# Mutating a nanobody against an SRPBCC domain-containing protein

The target was an SRPBCC domain-containing protein from Halieaceae.

Target sequence: MITEDAVYSDRVAIGAPAKLVWEILLDFERYSEWNGFCPSLENHSLEIGSAVDMMIDLGNGPSRQVEYISRIESERCIAWRMPNRQDDPVHAVRSQYIEPRDEESCIYWTVDEFSGPAMATMMEQLAAAVEAGFNRCAYDLKERAERLYQIHRQET

Starting nanobody, numbered sequentially along the chain: EVQLQESGGGLVQAGGSLRLSCAASGSISSNYLMGWYRQAPGKQREVVAVILLSGSSDYVDSVKGRFTISRDNAKNTVYLQMNSLKPEDTAVYYCNVYRLYFLENSEWGKGTLVTVSS

Predicted structure:
Amino acid sequence: MITEDAVYSDRVAIGAPAKLVWEILLDFERYSEWNGFCPSLENHSLEIGSAVDMMIDLGNGPSRQVEYISRIESERCIAWRMPNRQDDPVHAVRSQYIEPRDEESCIYWTVDEFSGPAMATMMEQLAAAVEAGFNRCAYDLKERAERLYQIHRQET
Amino acid sequence: EVQLQESGGGLVQAGGSLRLSCAASGSISSNYLMGWYRQAPGKQREVVAVILLSGSSDYVDSVKGRFTISRDNAKNTVYLQMNSLKPEDTAVYYCNVYRLYFLENSEWGKGTLVTVSS
Repeated sequence: MITEDAVYSDRVAIGAPAKLVWEILLDFERYSEWNGFCPSLENHSLEIGSAVDMMIDLGNGPSRQVEYISRIESERCIAWRMPNRQDDPVHAVRSQYIEPRDEESCIYWTVDEFSGPAMATMMEQLAAAVEAGFNRCAYDLKERAERLYQIHRQET
Repeated sequence: EVQLQESGGGLVQAGGSLRLSCAASGSISSNYLMGWYRQAPGKQREVVAVILLSGSSDYVDSVKGRFTISRDNAKNTVYLQMNSLKPEDTAVYYCNVYRLYFLENSEWGKGTLVTVSS
């Protein structure tokens, strides 16, 4: 969904526990195994203000992007922001949300929120590519989580 | 890499006009946002106007209706037409390329001084 100032993924139902989905999101070393939107991510400390050094693919191949963790709520939310300097023409914050449904299922969604004097021109150029990338991430995560959960149940 | 060269600054009376030019060397893609920024003495640099390869543009409120950003893609050049100039428009004006996919600055020009006298 694209609004005036934000780009949302679909709200994706995942047939796996919120805790498992959270563990997959934080397992940065394994992103290349499942995440077609962000095939690699490096972060050393998982602290507010720490760098998230990513490769992001908006449909034209991966490009490097560095952002900074801005929010962590265990099993519920992780967010990171651009530098958001005073003279940047656009400010951006990306948040990833997990909403538990029951012990074996949850809803995942992710959003970019934008502001600044160039927000409208940026949205015109990029919003569709960002939405497609976010949906790729969300459905790749669903596929990964449900497969891992199925394997886990078969081993017990 | 993109290199930027500004020109067209100078001294002008209030109510006058100037046209700034920014020539870019190197490859500019559709995900690049070109623009003009300014820094007045003792103030932080601010965005003035931005333009996409498509010609779509935005302005800070204080210059809307007075300034026009445009581009000539064949010359790889961006222009800022400044009309109805005020003393508060006095600043060093910088050209910039911003990479939209990365949400980061790529290159700054060296700046051109605009002085508006009363």

Every structure and binding outcome here was computed, and nothing was measured.

## S57Y and Y101K

The first variant combined S57Y in the nanobody's CDR2 loop with Y101K in CDR3, and its predicted affinity was lower than that of the starting design. Position 57 only grazed the target's T121 with either side chain. Y101 had rested against the target's L58 and L126, whereas lysine lay against Q65 instead. Taking an aromatic ring away from two leucines is the likelier cause, though the mutations were not tested separately.

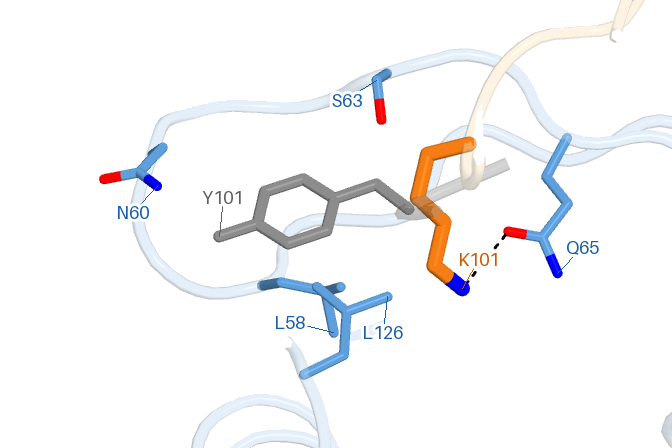
Y101K, with the old side chain in gray, the new one in orange, and target residues including L58, Q65 and L126 in blue. Only one of the repeated predictions is pictured each time, with dashes for its possible hydrogen bonds; the text goes by what most predictions agree on, which may be fewer bonds.

## L100S

With L100S in CDR3, computed binding went down sharply. The leucine had nestled against M122, Q125 and L126 on a helical stretch of the target. Serine gave up those contacts and hydrogen-bonded to the target's Q65, while the nanobody's F102 shifted from target residue S63 to M82. A small polar side chain apparently could not replace the leucine's hydrophobic packing.

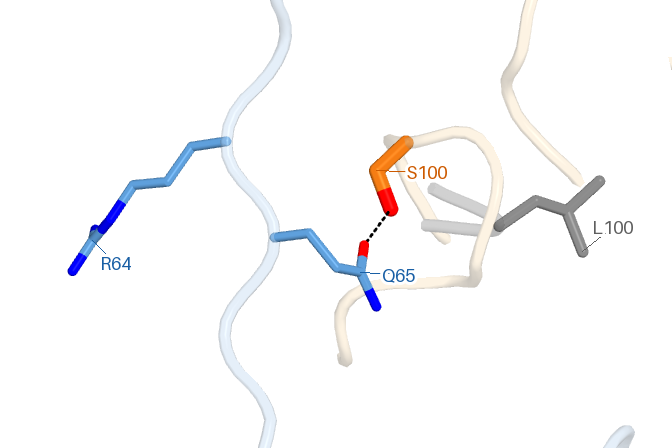
L100S near the target's R64 and Q65, with the old binder laid onto the new pose.

## L33E and L100R

Pairing L33E in CDR1 with L100R greatly reduced predicted binding. L33 had leaned on the target's P89, and L100 on the helical patch. This variant could not be placed reliably on the target, so its contacts are unknown, but burying charges at two largely nonpolar sites would plausibly be costly.

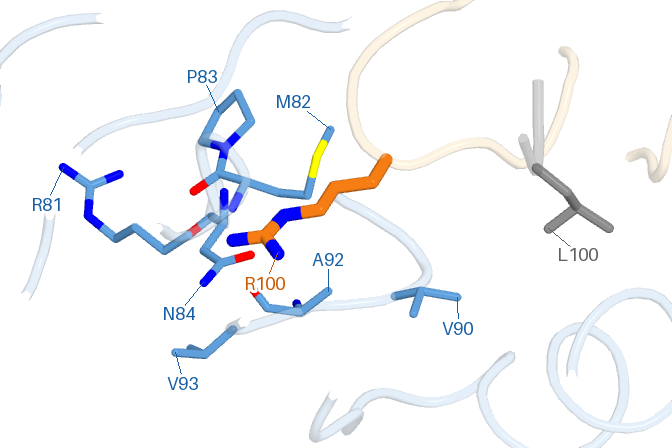
L100R laid onto the earlier design's pose, with target residues including M82, P83 and V90.

## Y98W

The CDR3 mutation Y98W left predicted binding essentially unchanged. Tryptophan kept the tyrosine's contact with the target's P89 and also reached D88. Elsewhere, the nanobody's Y101 and L103 picked up target residues F114 and P83, respectively, while its L52 lost Q125. The larger ring brought no clear benefit, and the starting sequence remained the best design so far.

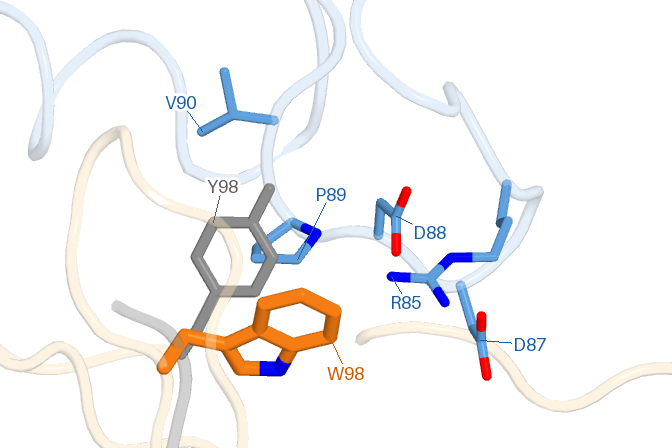
Y98W beside the target's D87, D88 and P89.

## L33I and Y101I

A variant carrying L33I and Y101I ranked far worse. I33 lost the packing against the target's P89 and only brushed V90 and A118. I101 held on to the target's L58 but not L126. A new backbone hydrogen bond from the nanobody's S30 to the target's Q125 did not compensate. Both replacements were hydrophobic, which suggests that shape matters at one or both sites.

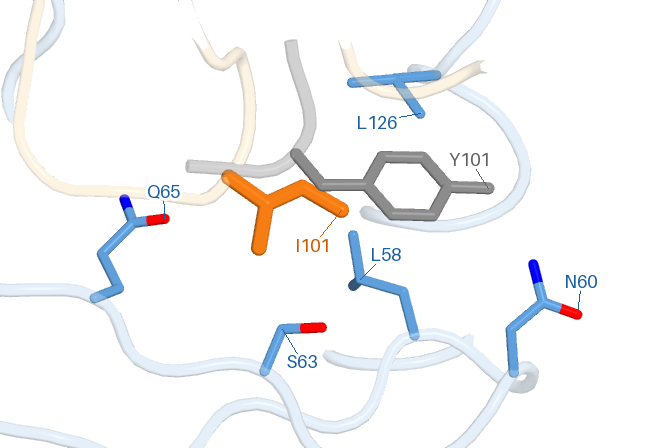
Y101I with target residues including L58, Q65 and L126.

## Y101F

Y101F made no appreciable difference to predicted affinity and was not kept. Phenylalanine preserved the packing against the target's L58 and L126 and added Q65, although the nanobody's F102 lost touch with target residue S63. The tyrosine's hydroxyl therefore looked dispensable. Taken with the lysine and isoleucine variants, this points to the ring as the useful part.

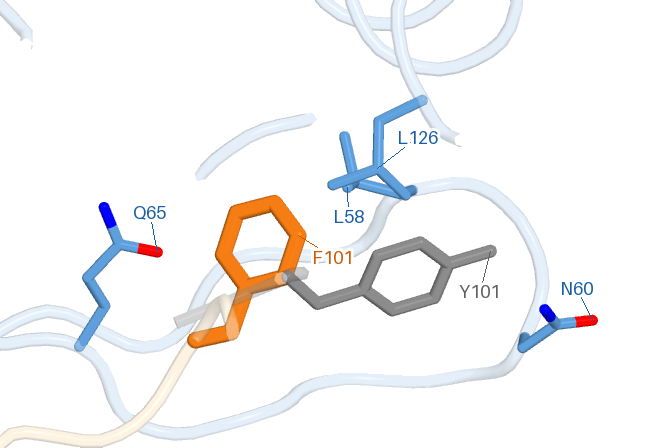
Y101F among the target's L58, N60, Q65 and L126.

## F102Y and L103R

Predicted binding was reduced by the adjacent CDR3 mutations F102Y and L103R. Originally, F102 had lain against the target's S63 and L103 against its M82. In the variant, Y102 formed a backbone-to-backbone hydrogen bond with the target's R64, but R103 sat close to that same positive residue. Charge repulsion and lost packing may have outweighed the new bond.

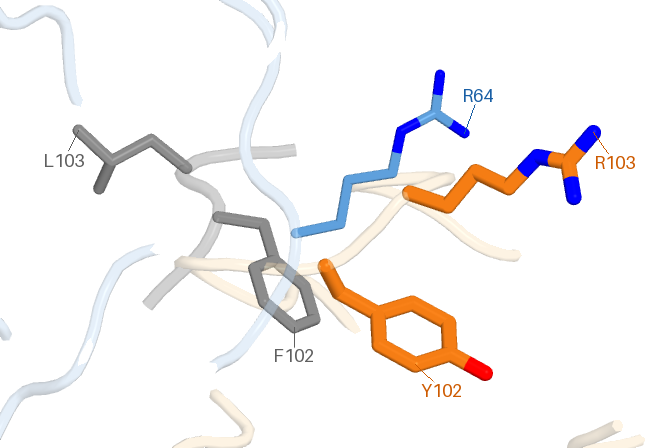
F102Y and L103R near the target's R64, with the old binder laid onto the new pose.

## L33R

On its own, L33R made predicted affinity far lower. The leucine had sat against the target's P89, and with arginine there was no dependable binding pose to inspect. This single mutation showed that position 33 was sensitive in its own right, probably because a long, charged side chain is a poor partner for proline's nonpolar ring.

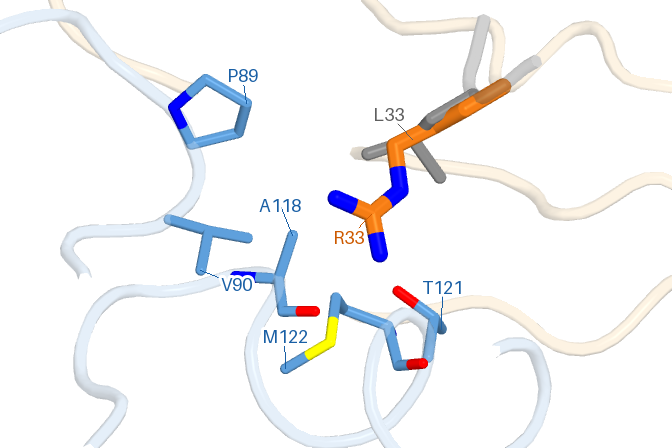
L33R laid onto the earlier design's pose, near target residues including P89, V90 and M122.

## Y98R

Computed binding went up with Y98R, making this variant the best design so far. Like tyrosine, arginine lay against the target's P89, but it also formed a salt bridge with D88, despite the target's positive R85 nearby. The nanobody's framework residues Y37 and V47 gained contacts with target residue D87, and its D58 with A118. Positive charge seems to have suited this acidic loop in a way that tryptophan's bulk did not.

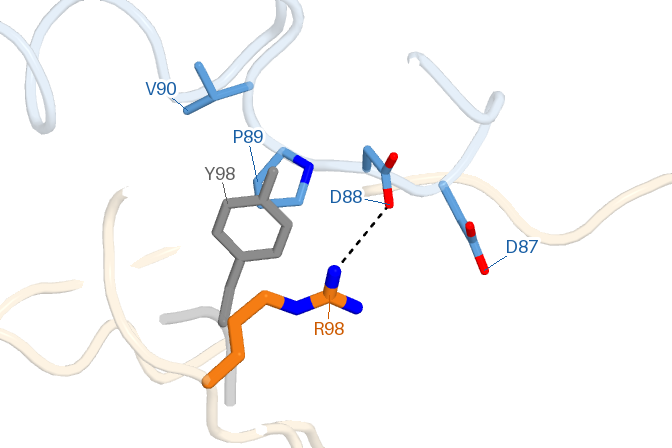
Y98R beside the target's D87, D88, P89 and V90.

## L52I

Added on top of Y98R, the CDR2 mutation L52I lowered predicted affinity. Both isomers touched the target's T121 and Q125, and the variant also showed packing between the nanobody's Y101 and the target's L126. These contacts do not explain the decline, and leucine stayed.

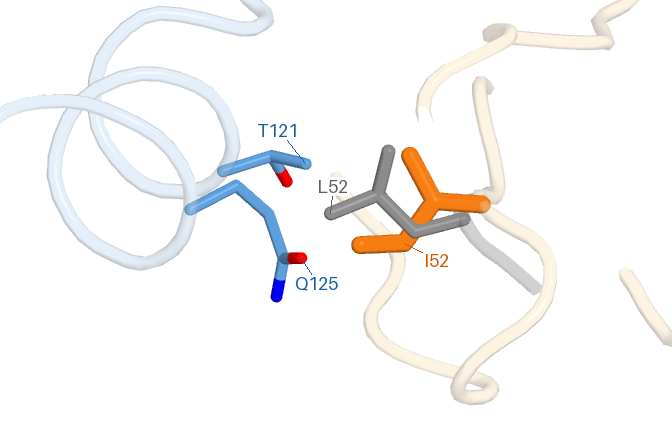
L52I next to the target's T121 and Q125.

## Y59H and R98K

Together, Y59H in CDR2 and R98K improved predicted binding over the Y98R design, and both were carried forward. Y59 had only skimmed the target's P117, and histidine made no consistent contact. Lysine stayed against the target's P89, with neither the salt bridge to D88 nor the close approach to R85.

The nanobody's V60 gained a contact with target residue P117, while its L52 lost Q125 and its D58 lost A118 and a hydrogen bond to T121. Lysine may have kept a general attraction to the acidic loop with less repulsion, but the gain cannot be assigned to either mutation alone.

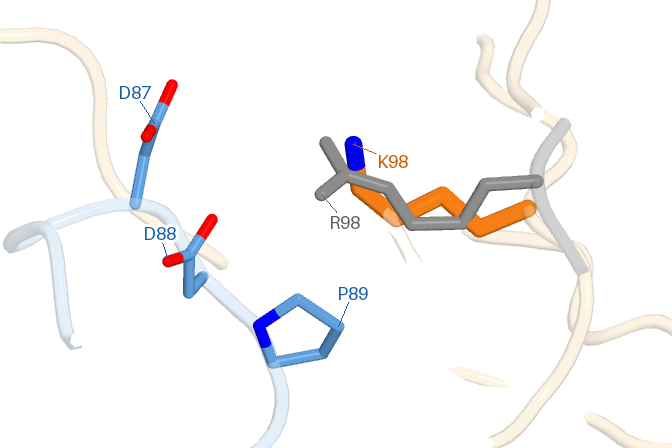
R98K beside the target's D87, D88 and P89.

## L52F and F102I

The combination of L52F and F102I ranked far worse than the best design so far, which now carried H59 and K98. F52 extended the leucine's contact with the target's T121 to M122 and Q125. F102, however, had by this stage been covering the target's I56, L58, S63 and Q65, and isoleucine retained only Q65. The nanobody's L100 also lost target residue M122, and its R45 and V47 no longer pressed against D87. Any gain at position 52 appears to have been swamped.

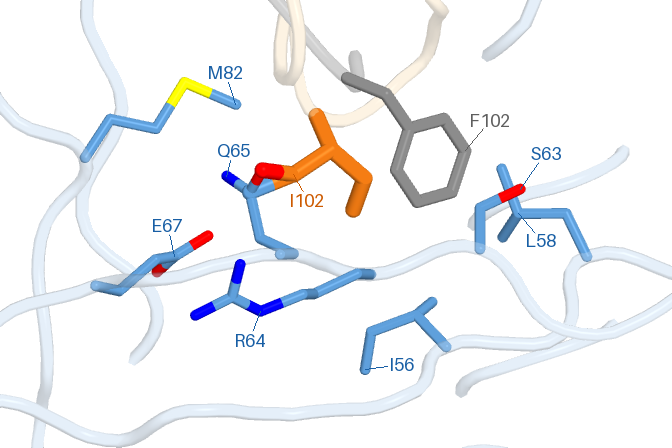
F102I with target residues including I56, L58, S63 and Q65.

## E104S

E104S in CDR3 reduced predicted binding. The glutamate had no lasting contact with the target, and serine only grazed the target's R64. The nanobody's L52, D58 and L103 actually gained interactions, so direct contacts do not account for the result. One possibility is that the glutamate's negative charge had attracted R64 from a distance.

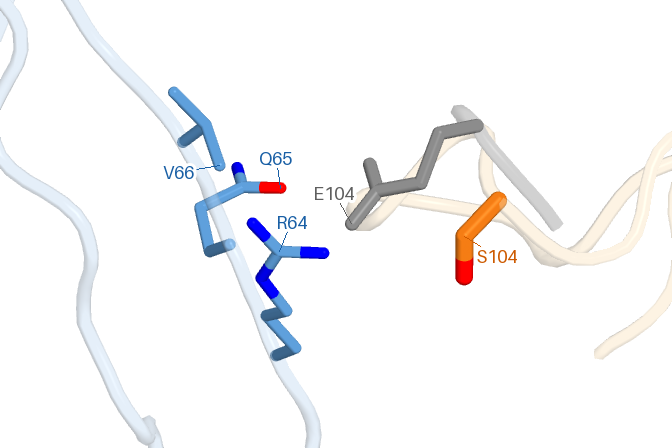
E104S near the target's R64, Q65 and V66.

## F102I

When F102I was made alone, computed binding again fell steeply. Isoleucine still reached the target's I56, S63 and Q65 but missed L58, and the nanobody's L103 came away from target residue P89. New contacts from the nanobody's S30, L52 and Y101 did not make up for this. F102I was thus enough for a large drop without L52F, suggesting that this surface favors a broad, flat ring.

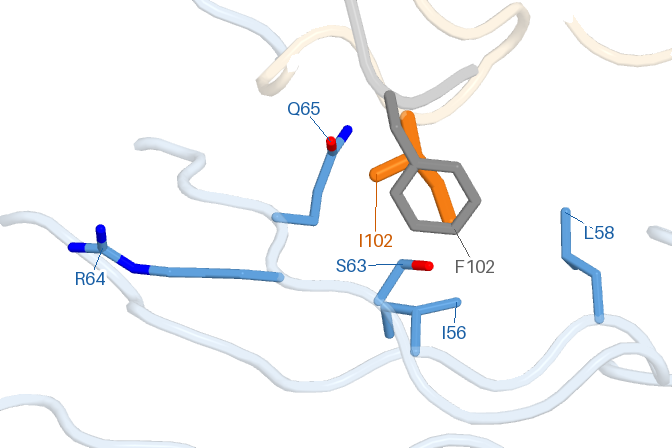
F102I among the target's I56, L58, S63, R64 and Q65.

## L52S and L100V

Predicted affinity was lower with L52S and L100V, and neither was kept. L52 had rested on the target's T121, whereas serine made only glancing contact with T121 and Q125. Valine kept the same target partners as L100, namely M122, Q125 and L126. Lost packing at position 52 is the more visible explanation, although the shorter valine may also have fitted less snugly.

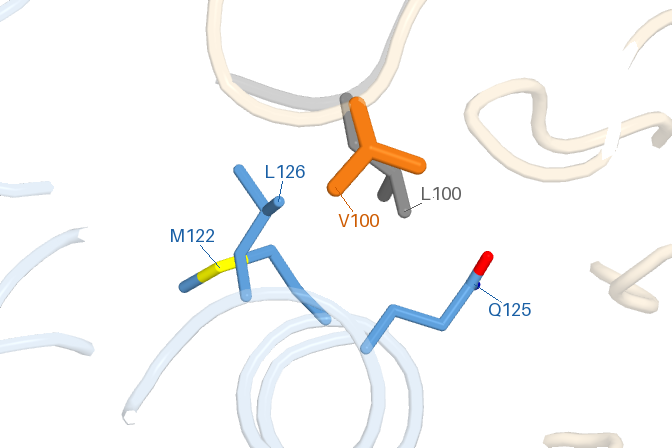
L100V against the target's M122, Q125 and L126.

## The resulting design: Y59H and Y98K

The best design overall differed from the start only by Y59H and Y98K. It ranked far better than the starting nanobody, and its interface was predicted with confidence.

Final sequence: EVQLQESGGGLVQAGGSLRLSCAASGSISSNYLMGWYRQAPGKQREVVAVILLSGSSDHVDSVKGRFTISRDNAKNTVYLQMNSLKPEDTAVYYCNVKRLYFLENSEWGKGTLVTVSS

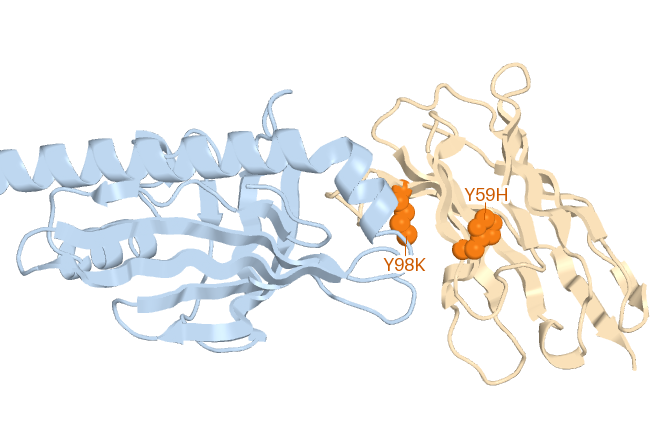
The whole final complex, with the target in pale blue, the nanobody in pale orange, and the side chains changed by Y59H and Y98K as orange spheres.

## What this target wants from a binder

The predictions favor a hydrophobic CDR3 with well-matched shapes: leucine at 100 against the target's M122, Q125 and L126, tyrosine or phenylalanine at 101 beside its L58, and phenylalanine at 102 across its I56, L58, S63 and Q65. They also favor leucines at nanobody positions 33 and 52, facing the target's P89 and T121. The nanobody's framework contributes too, including a salt bridge from R45 to the target's D87, though no variant tested it.

At position 98, next to the target's acidic D87 and D88, the predictions prefer a long, positive side chain. Arginine improved predicted binding by itself, and lysine ranked better still when paired with Y59H.

The predictions argue against arginine at 33, serine at 100 or 104, and isoleucine at 52 or 102, however conservative that last kind of swap looks. Paired mutations add more tentative warnings against losing the ring at 101 or placing a positive charge at 103, near the target's R64.